The starting design was an antibody Fv set against a mostly helical face of a plasmid stabilization protein from Sphingomonas. All structures and binding verdicts here came from computation, with no experiment behind them.

Target: MSRARWTRKAQQDLAAIDEYYADLSPACADRVGDAAIAAGGFLARNPFAGPQIEGMNARTWRVGQAPYLLVYRPDADGVSILRIVHGSTDWQGMPI

Starting design: VH: QVQLVQSGAEVKKPGASVKVSCKAFGYTFTTHYIHWVRQAPGQGLEWVGWINAGNGDTKYAQKFQGRVTMTRDTSISTAYMELSRLRSDDTAVYYCARSRPVDPFSLGNVWGQGTMVTVSS VL: DIQMTQSPSSVSASVGDRVTIACRASQDIDDDLNWYQQRPGKAPQLLIYAADKLGSGVPSRFSGSGSGTDFTLTINSLQPEDFATYYCQQSYDSPVTFGGGTKLEIK

Predicted starting complex, target first:
Amino acid sequence: MSRARWTRKAQQDLAAIDEYYADLSPACADRVGDAAIAAGGFLARNPFAGPQIEGMNARTWRVGQAPYLLVYRPDADGVSILRIVHGSTDWQGMPI
Amino acid sequence: QVQLVQSGAEVKKPGASVKVSCKAFGYTFTTHYIHWVRQAPGQGLEWVGWINAGNGDTKYAQKFQGRVTMTRDTSISTAYMELSRLRSDDTAVYYCARSRPVDPFSLGNVWGQGTMVTVSS
Amino acid sequence: DIQMTQSPSSVSASVGDRVTIACRASQDIDDDLNWYQQRPGKAPQLLIYAADKLGSGVPSRFSGSGSGTDFTLTINSLQPEDFATYYCQQSYDSPVTFGGGTKLEIK
Repeated sequence: MSRARWTRKAQQDLAAIDEYYADLSPACADRVGDAAIAAGGFLARNPFAGPQIEGMNARTWRVGQAPYLLVYRPDADGVSILRIVHGSTDWQGMPI
Repeated sequence: QVQLVQSGAEVKKPGASVKVSCKAFGYTFTTHYIHWVRQAPGQGLEWVGWINAGNGDTKYAQKFQGRVTMTRDTSISTAYMELSRLRSDDTAVYYCARSRPVDPFSLGNVWGQGTMVTVSS
Repeated sequence: DIQMTQSPSSVSASVGDRVTIACRASQDIDDDLNWYQQRPGKAPQLLIYAADKLGSGVPSRFSGSGSGTDFTLTINSLQPEDFATYYCQQSYDSPVTFGGGTKLEIK
């Protein structure tokens, strides 16, 4: 059965998005979060859909229309979601 | 505005049941878990259980197994907690709080205002 | 079940003081720890998540630290509005469990 497994860092990234938008646009946080979870499900069924990141054992996938990306890796049962990052940040230096 | 709004205070006799509601506003109700946490007067927080608002799956703390039922009505974005065979030590404020399924045990920043349930003869 | 032991159960301090509150988990929970502030008659409010990350709108005088089993909430330069009860909560496993609380009284 194909599964999307969310690492602790990915879970924390989602929590950080929720906290960032809590006073600004809670609806935006919910849209990003819902799209990220749905994208994880899609990637579990299509683990190689996202382009591989140069120099890393990981791939990216765009989350909805927002500038957020999933950083993920195919595994035996689907995918591991490693991070949720904002595409305009220097995210490639962040720990996995 | 994202919020959880709970039903009003209840006064019950021992042996009765109580059903507390928690209505969600401002987000997609079915994409989150709803937790129930209670607090007896002057005491700490105690987890009662959760319901997956999307599929209706539940888990209850062992202390409440057999006495609590959690349900939801997705058409009105409302979760319910029913506690039966009430005793005086069930007197508490009952809170609902939401979490995401991918981080289910983190109760986060969205809590209801609390519902006081008083059980007295 | 993961037991959370919180100390002290209460503390009295003056405005401007630095206060630390300890929380210990009965097993390694990595950094899966939240802190809540609860004012009288109100629901708990998220203060710290993931052991050391500030919740939305939380003043920088609050900080969290720790991982594994030992965690600390620190409040620098106490303000009158910091009178409240503080709870830790492990977010590692089911059932969800909380520390016993620390009541902070401002002199």

HC and LC mark the antibody's heavy and light chains, each numbered sequentially rather than by an antibody scheme. Residues without a chain label belong to the target.

CDR-H3 lay at the centre, with HC V102 against W6 and I37, HC R98 paired with D30, and HC R100 among D18, D30 and D34. On one flank, LC D30 and LC D31 formed salt bridges with R8. Farther along, LC Y49 covered A15, A16 and E19, and LC S56 reached E19 and D23.

## Candidate 1: HC T31N

In CDR-H1, HC T31 leaned on D34 and hydrogen-bonded to it. With asparagine there, computed binding was essentially unchanged, and the parent sequence stayed. The amide kept the hydrogen bond, so the lost packing apparently mattered little.

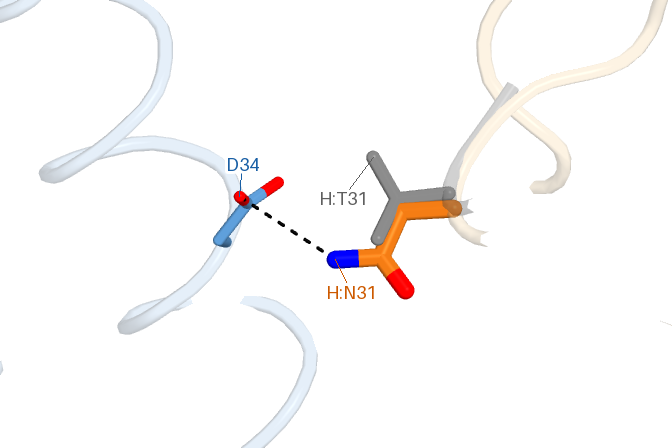
HC T31N beside D34, with the old side chain gray, the new one orange and target residues blue. In every panel, a dashed line is a polar contact in that particular model; the discussion ignores those that don't recur across predictions.

## Candidate 2: LC K53F

Phenylalanine replaced LC K53, a CDR-L2 lysine that only grazed Q12. This candidate scored far below the parent sequence, and the model could not place it reliably. So faint a contact does not explain the drop, though the positive charge may have suited this acidic face.

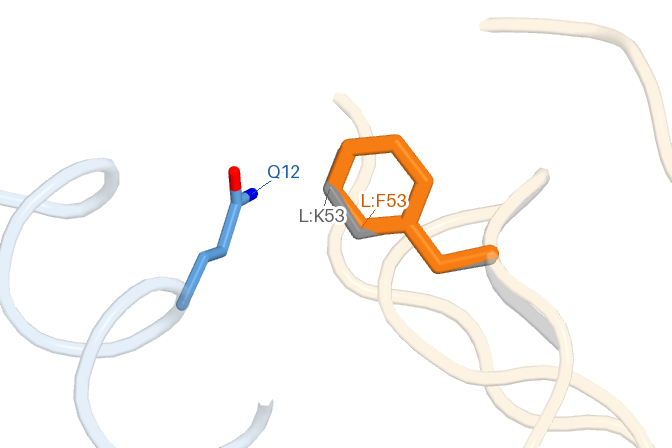
LC K53F near Q12, laid onto the parent sequence's pose.

## Candidate 3: HC V102M

HC V102 rested on W6 and I37 while its backbone hydrogen-bonded to Q11. Substituting methionine sent computed binding sharply down and left the pose uncertain. Methionine is also hydrophobic, so its longer, more flexible shape was the likelier problem.

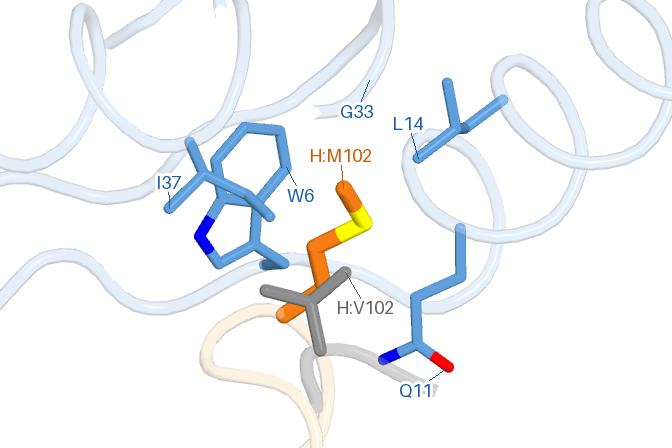
HC V102M among W6, Q11, L14, G33 and I37.

## Candidate 4: HC V102P

The same valine, with its hold on W6, I37 and Q11, became proline. By the model, this antibody was much less likely to bind, and no dependable complex emerged. Proline restricts the backbone and has no amide hydrogen to donate, which this version of the interface perhaps could not absorb.

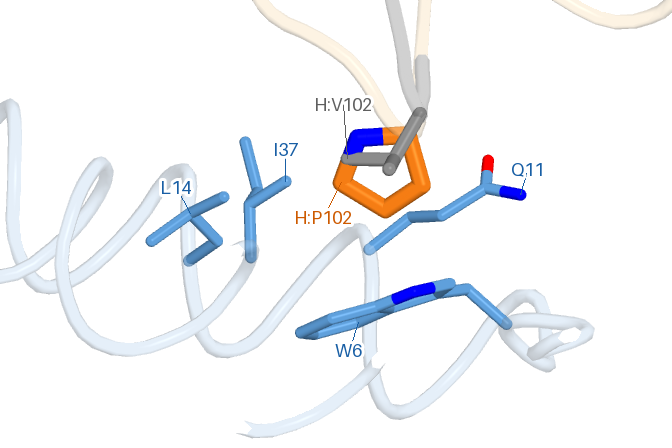
HC V102P with W6, Q11, L14 and I37.

## Candidate 5: LC K53N

Asparagine was next to replace LC K53 at the fringe of Q12. It came out far behind in the prediction, without a settled pose. An aromatic and a small polar residue had now fared alike, pointing tentatively to a need for lysine's charge or reach.

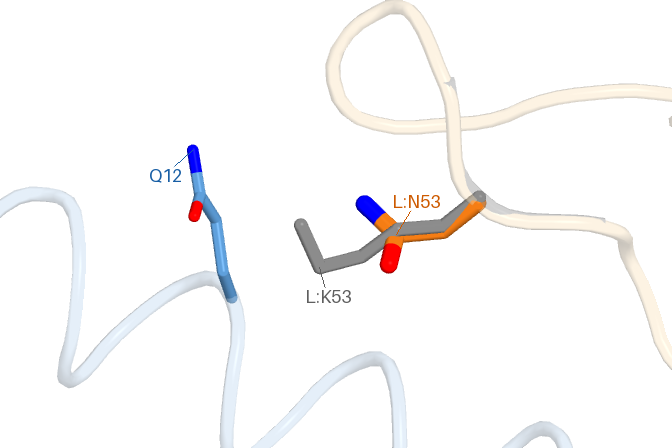
LC K53N near Q12, superimposed on the parent sequence's pose.

## Candidate 6: LC D30E and LC A50N

These substitutions lengthened LC D30, which lay against R8 in a salt bridge, and enlarged LC A50, which touched Q12. Computed binding fell steeply, and the new contacts could not be trusted. Glutamate may have misplaced the charge, or asparagine may have crowded Q12; neither was tested alone.

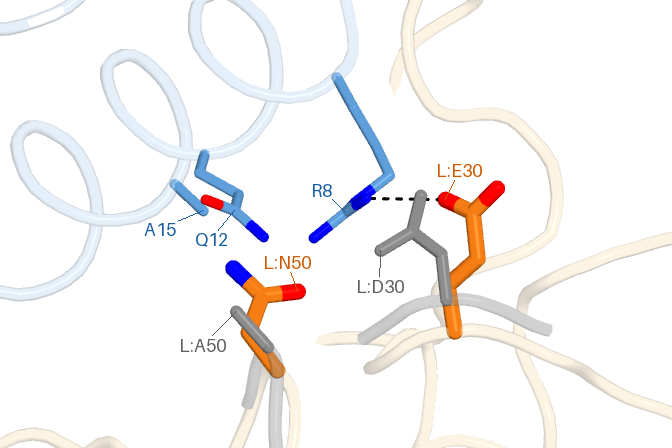
LC D30E and LC A50N with R8, Q12 and A15.

## Candidate 7: LC S56P

Proline took the place of LC S56 in CDR-L2, a serine that hydrogen-bonded to D23 and held E19 partly through its backbone. The candidate scored far below the parent sequence and had no convincing placement. Proline offers neither a hydroxyl nor a backbone NH, so it probably dismantled that network.

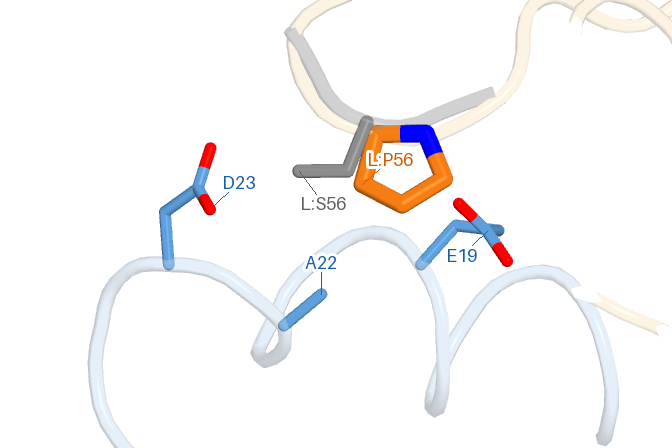
LC S56P beside E19, A22 and D23, overlaid on the parent sequence's pose.

## Candidate 8: LC D31G

In CDR-L1, LC D31 made a salt bridge with R8 and a hydrogen bond to Q12. Cutting it back to glycine made binding much less likely, by the model. The pose was unresolved, but losing the carboxylate and loosening the loop were both plausible costs.

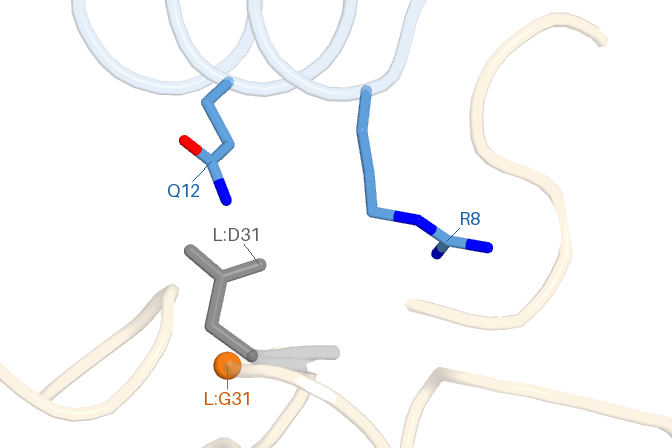
LC D31G facing R8 and Q12.

## Candidate 9: HC V102S and LC D32Q

Serine replaced HC V102 over W6 and I37, and glutamine replaced LC D32, which just brushed R8 and Q12. The pair came out behind in the prediction, with no reliable geometry. Reduced hydrophobic contact, the loss of an acid near R8, or both could have been responsible.

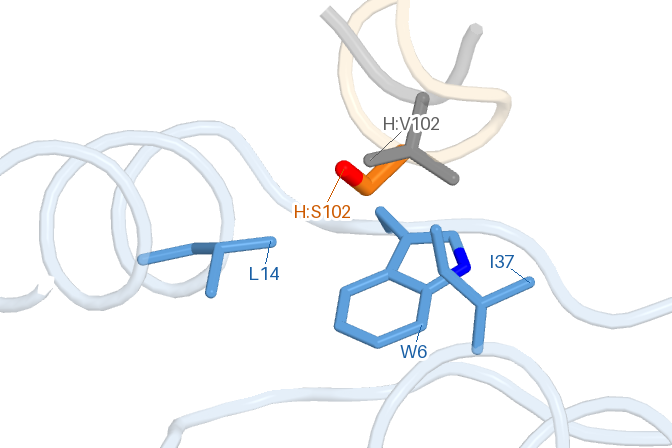
HC V102S with W6, L14 and I37.

## Candidate 10: HC N109Y and LC A50L

HC N109 in CDR-H3 touched and hydrogen-bonded to E19, while LC A50 sat against Q12. With tyrosine and leucine in their places, computed binding went far down. The model found no clear docking arrangement, and added bulk at either site may have held the surfaces apart.

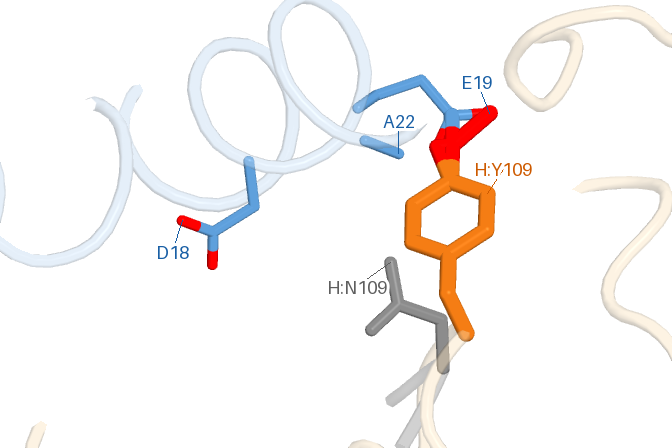
HC N109Y near D18, E19 and A22.

## Candidate 11: HC V102Y

Tyrosine was substituted for HC V102 on the patch formed by W6 and I37. It scored far below the parent sequence, which was still the starting design. No trustworthy pose resulted, but the large ring probably fitted poorly where compact valine had sat.

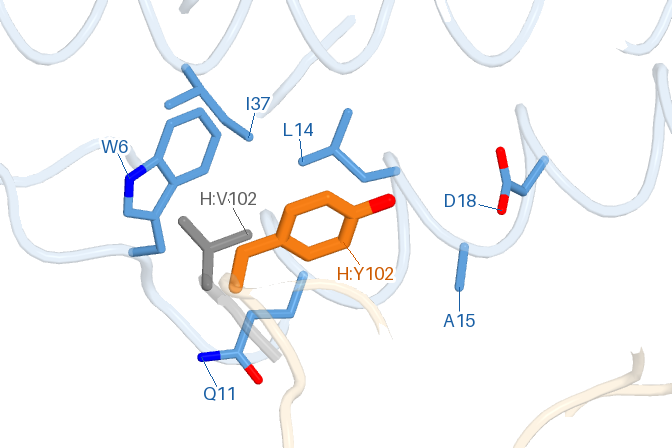
HC V102Y among W6, Q11, L14, A15, D18 and I37.

## Candidate 12: HC T31N and HC D103S

Asparagine again replaced HC T31 beside D34, now together with serine for HC D103, which rested on Q11. This candidate came out ahead in the prediction and became the parent sequence.

HC N31 kept the hydrogen bond to D34, and HC S103 still lay against Q11. Since HC T31N alone had been neutral, the serine probably supplied the gain, by itself or in combination. The contacts did not show why, but removing a negative charge near an acidic surface may have helped.

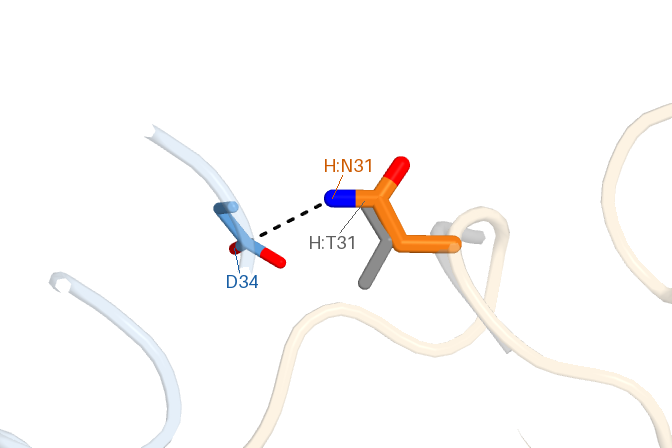
HC T31N next to D34.

## Candidate 13: HC N109R

HC N109, hydrogen-bonded to E19, was changed to arginine. Computed binding went up, and the substitution was carried forward. The arginine formed a salt bridge with E19 and extended onto A22. A long cationic side chain seemed to suit this spot, matching the glutamate's charge while covering the small alanine a helical turn away.

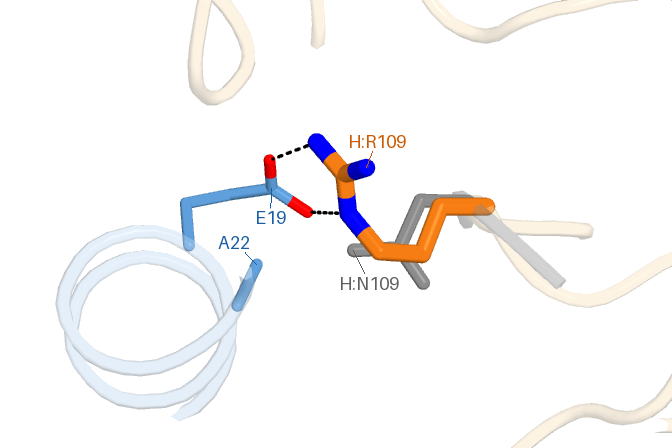
HC N109R with E19 and A22.

## Candidate 14: HC V102P

Proline was tried in the updated parent sequence, where HC V102 still met W6 and I37 and bonded to Q11 through its backbone. This time the prediction was about level, and valine was retained.

Proline lost the hydrogen bond but nestled against W6, Q11 and I37. HC S103 slipped off Q11, while HC N31 gained packing against D34 and HC R100 against D18. The intervening substitutions had presumably given the interface enough support to tolerate a change that was very costly before.

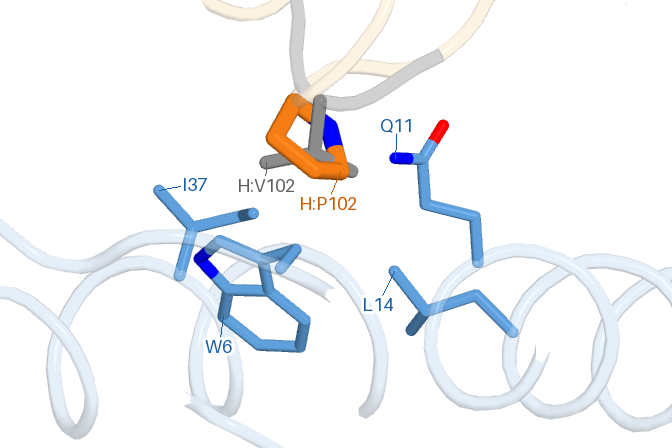
HC V102P against W6, Q11, L14 and I37.

## Candidate 15: HC R100W

At this stage HC R100 touched L14 and formed salt bridges with D18 and D30. Exchanging it for tryptophan made the antibody more likely to bind, by the model, and gave a new parent sequence.

The indole spread across L14, D30, G33, D34 and I37 and hydrogen-bonded to D18. Elsewhere, HC N31 packed against D34, and LC D32 closed on R8 and hydrogen-bonded to Q12. Glycine leaves room on a helix surface, and covering G33 and its hydrophobic neighbours with a flat ring probably outweighed the lost salt bridges, especially as HC R98 still paired with D30.

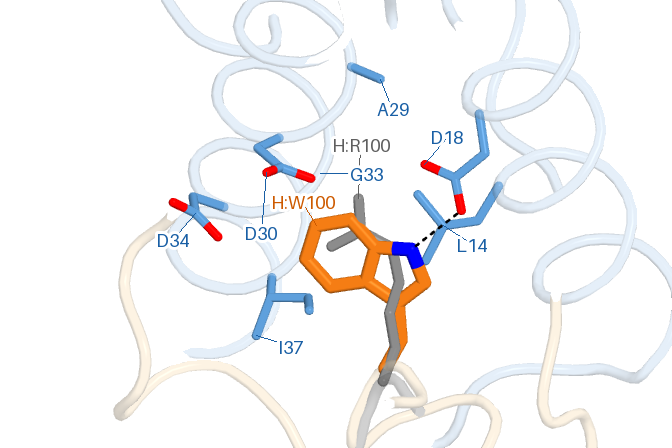
HC R100W with L14, D18, A29, D30, G33, D34 and I37.

## Candidate 16: HC R109W and LC S56K

Tryptophan replaced HC R109, which paired with E19 and covered A22, while lysine replaced LC S56, which bonded to E19 and D23. The result fell far behind in the prediction, with no credible pose. Both substitutions altered partners of E19, suggesting a sensitive region, but their effects could not be separated.

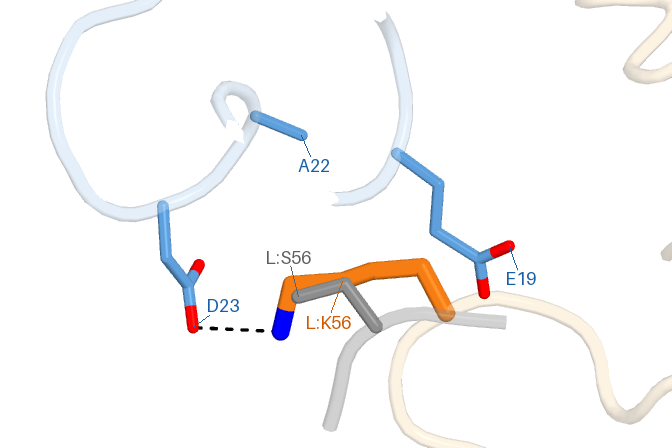
LC S56K near E19, A22 and D23.

## Candidate 17: HC V102Y

Tyrosine returned in place of HC V102, whose contacts with W6, I37 and Q11 had persisted. The candidate scored below the parent sequence.

The ring reached W6 and I37, but the backbone bond to Q11 disappeared. HC W100 left L14, HC R98 lost its salt bridge with D30, and HC N31 no longer packed against D34. The bulk apparently shifted the heavy chain, and new contacts from HC T28 to D30 and D34 did not compensate.

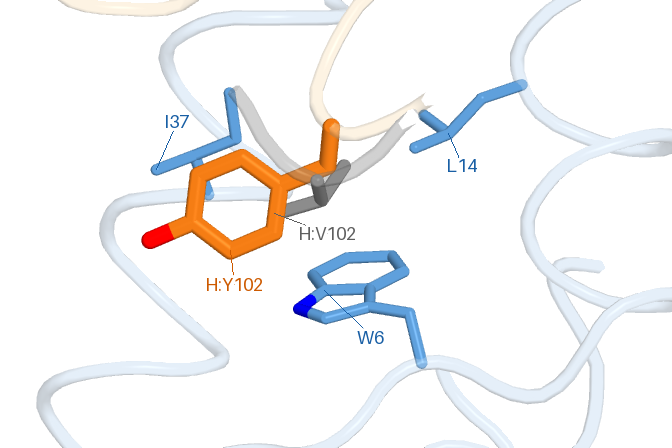
HC V102Y beside W6, L14 and I37.

## Candidate 18: HC S103H and LC D31L

HC S103, lying on Q11, became histidine, and LC D31, the partner of R8 and Q12, became leucine. Computed binding dropped a long way.

Histidine stayed on Q11, but leucine lost the salt bridge and hydrogen bond and merely skimmed Q12. LC D32 also lost its bond to Q12 and LC S56 its packing against E19, although HC R109 gained a salt bridge with D18. Given the result for LC D31G, the missing aspartate was the likelier cause, though histidine may have contributed.

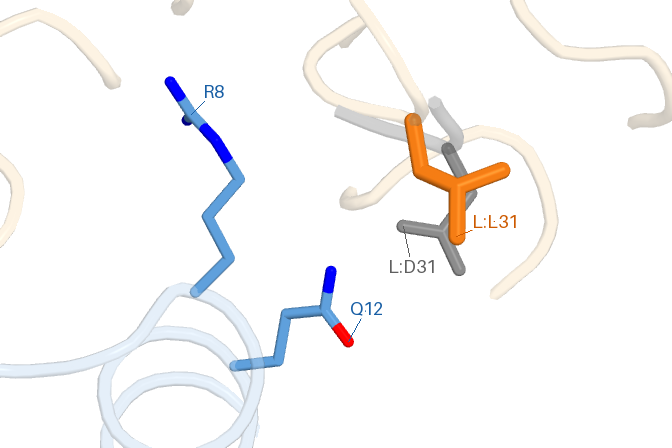
LC D31L with R8 and Q12.

## The final design

Candidate 15 was the best overall. It carried HC T31N, HC R100W, HC D103S and HC N109R, had a confidently modelled interface, and came out far ahead of the start in the prediction.

Final design: VH: QVQLVQSGAEVKKPGASVKVSCKAFGYTFTNHYIHWVRQAPGQGLEWVGWINAGNGDTKYAQKFQGRVTMTRDTSISTAYMELSRLRSDDTAVYYCARSWPVSPFSLGRVWGQGTMVTVSS VL: DIQMTQSPSSVSASVGDRVTIACRASQDIDDDLNWYQQRPGKAPQLLIYAADKLGSGVPSRFSGSGSGTDFTLTINSLQPEDFATYYCQQSYDSPVTFGGGTKLEIK

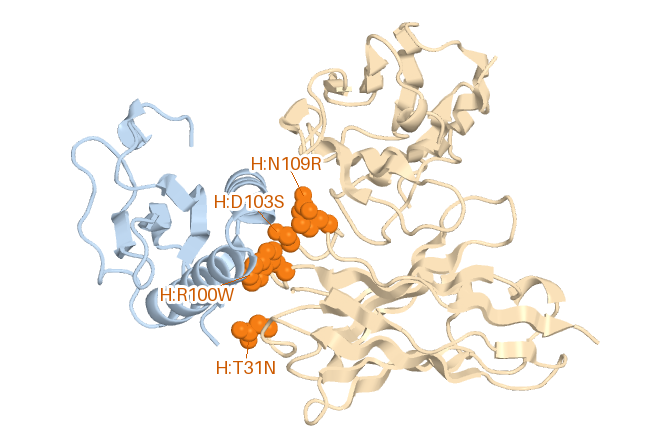
The whole final complex, with the target pale blue, the antibody pale orange and side chains that differ from the start as orange spheres.

## What the target wanted

The predictions favored a hydrophobic centre bordered by matched charges. In the centre, HC W100 laid a broad ring over L14, G33 and I37, and compact HC V102 fitted against W6 and I37. The target's acids were best met by HC R98 at D30 and HC R109 at E19, with a small neutral residue at HC 103. Either threonine or asparagine served at HC 31.

On the light chain, the favored arrangement kept the aspartates at LC 30 to 32 around R8, with the clearest evidence for LC D31. It also kept LC Y49 across the helix, LC S56 at E19 and D23, and LC K53 despite its slight contact.

The predictions argued against long or bulky residues at HC 102, proline at LC 56, and removing the charge at LC 31 or LC 53. Enlarging LC A50 or putting an aromatic at HC 109 also looked unfavorable, though only in paired substitutions. Proline at HC 102 was tolerated only after other positions had improved, and even then it offered no predicted gain.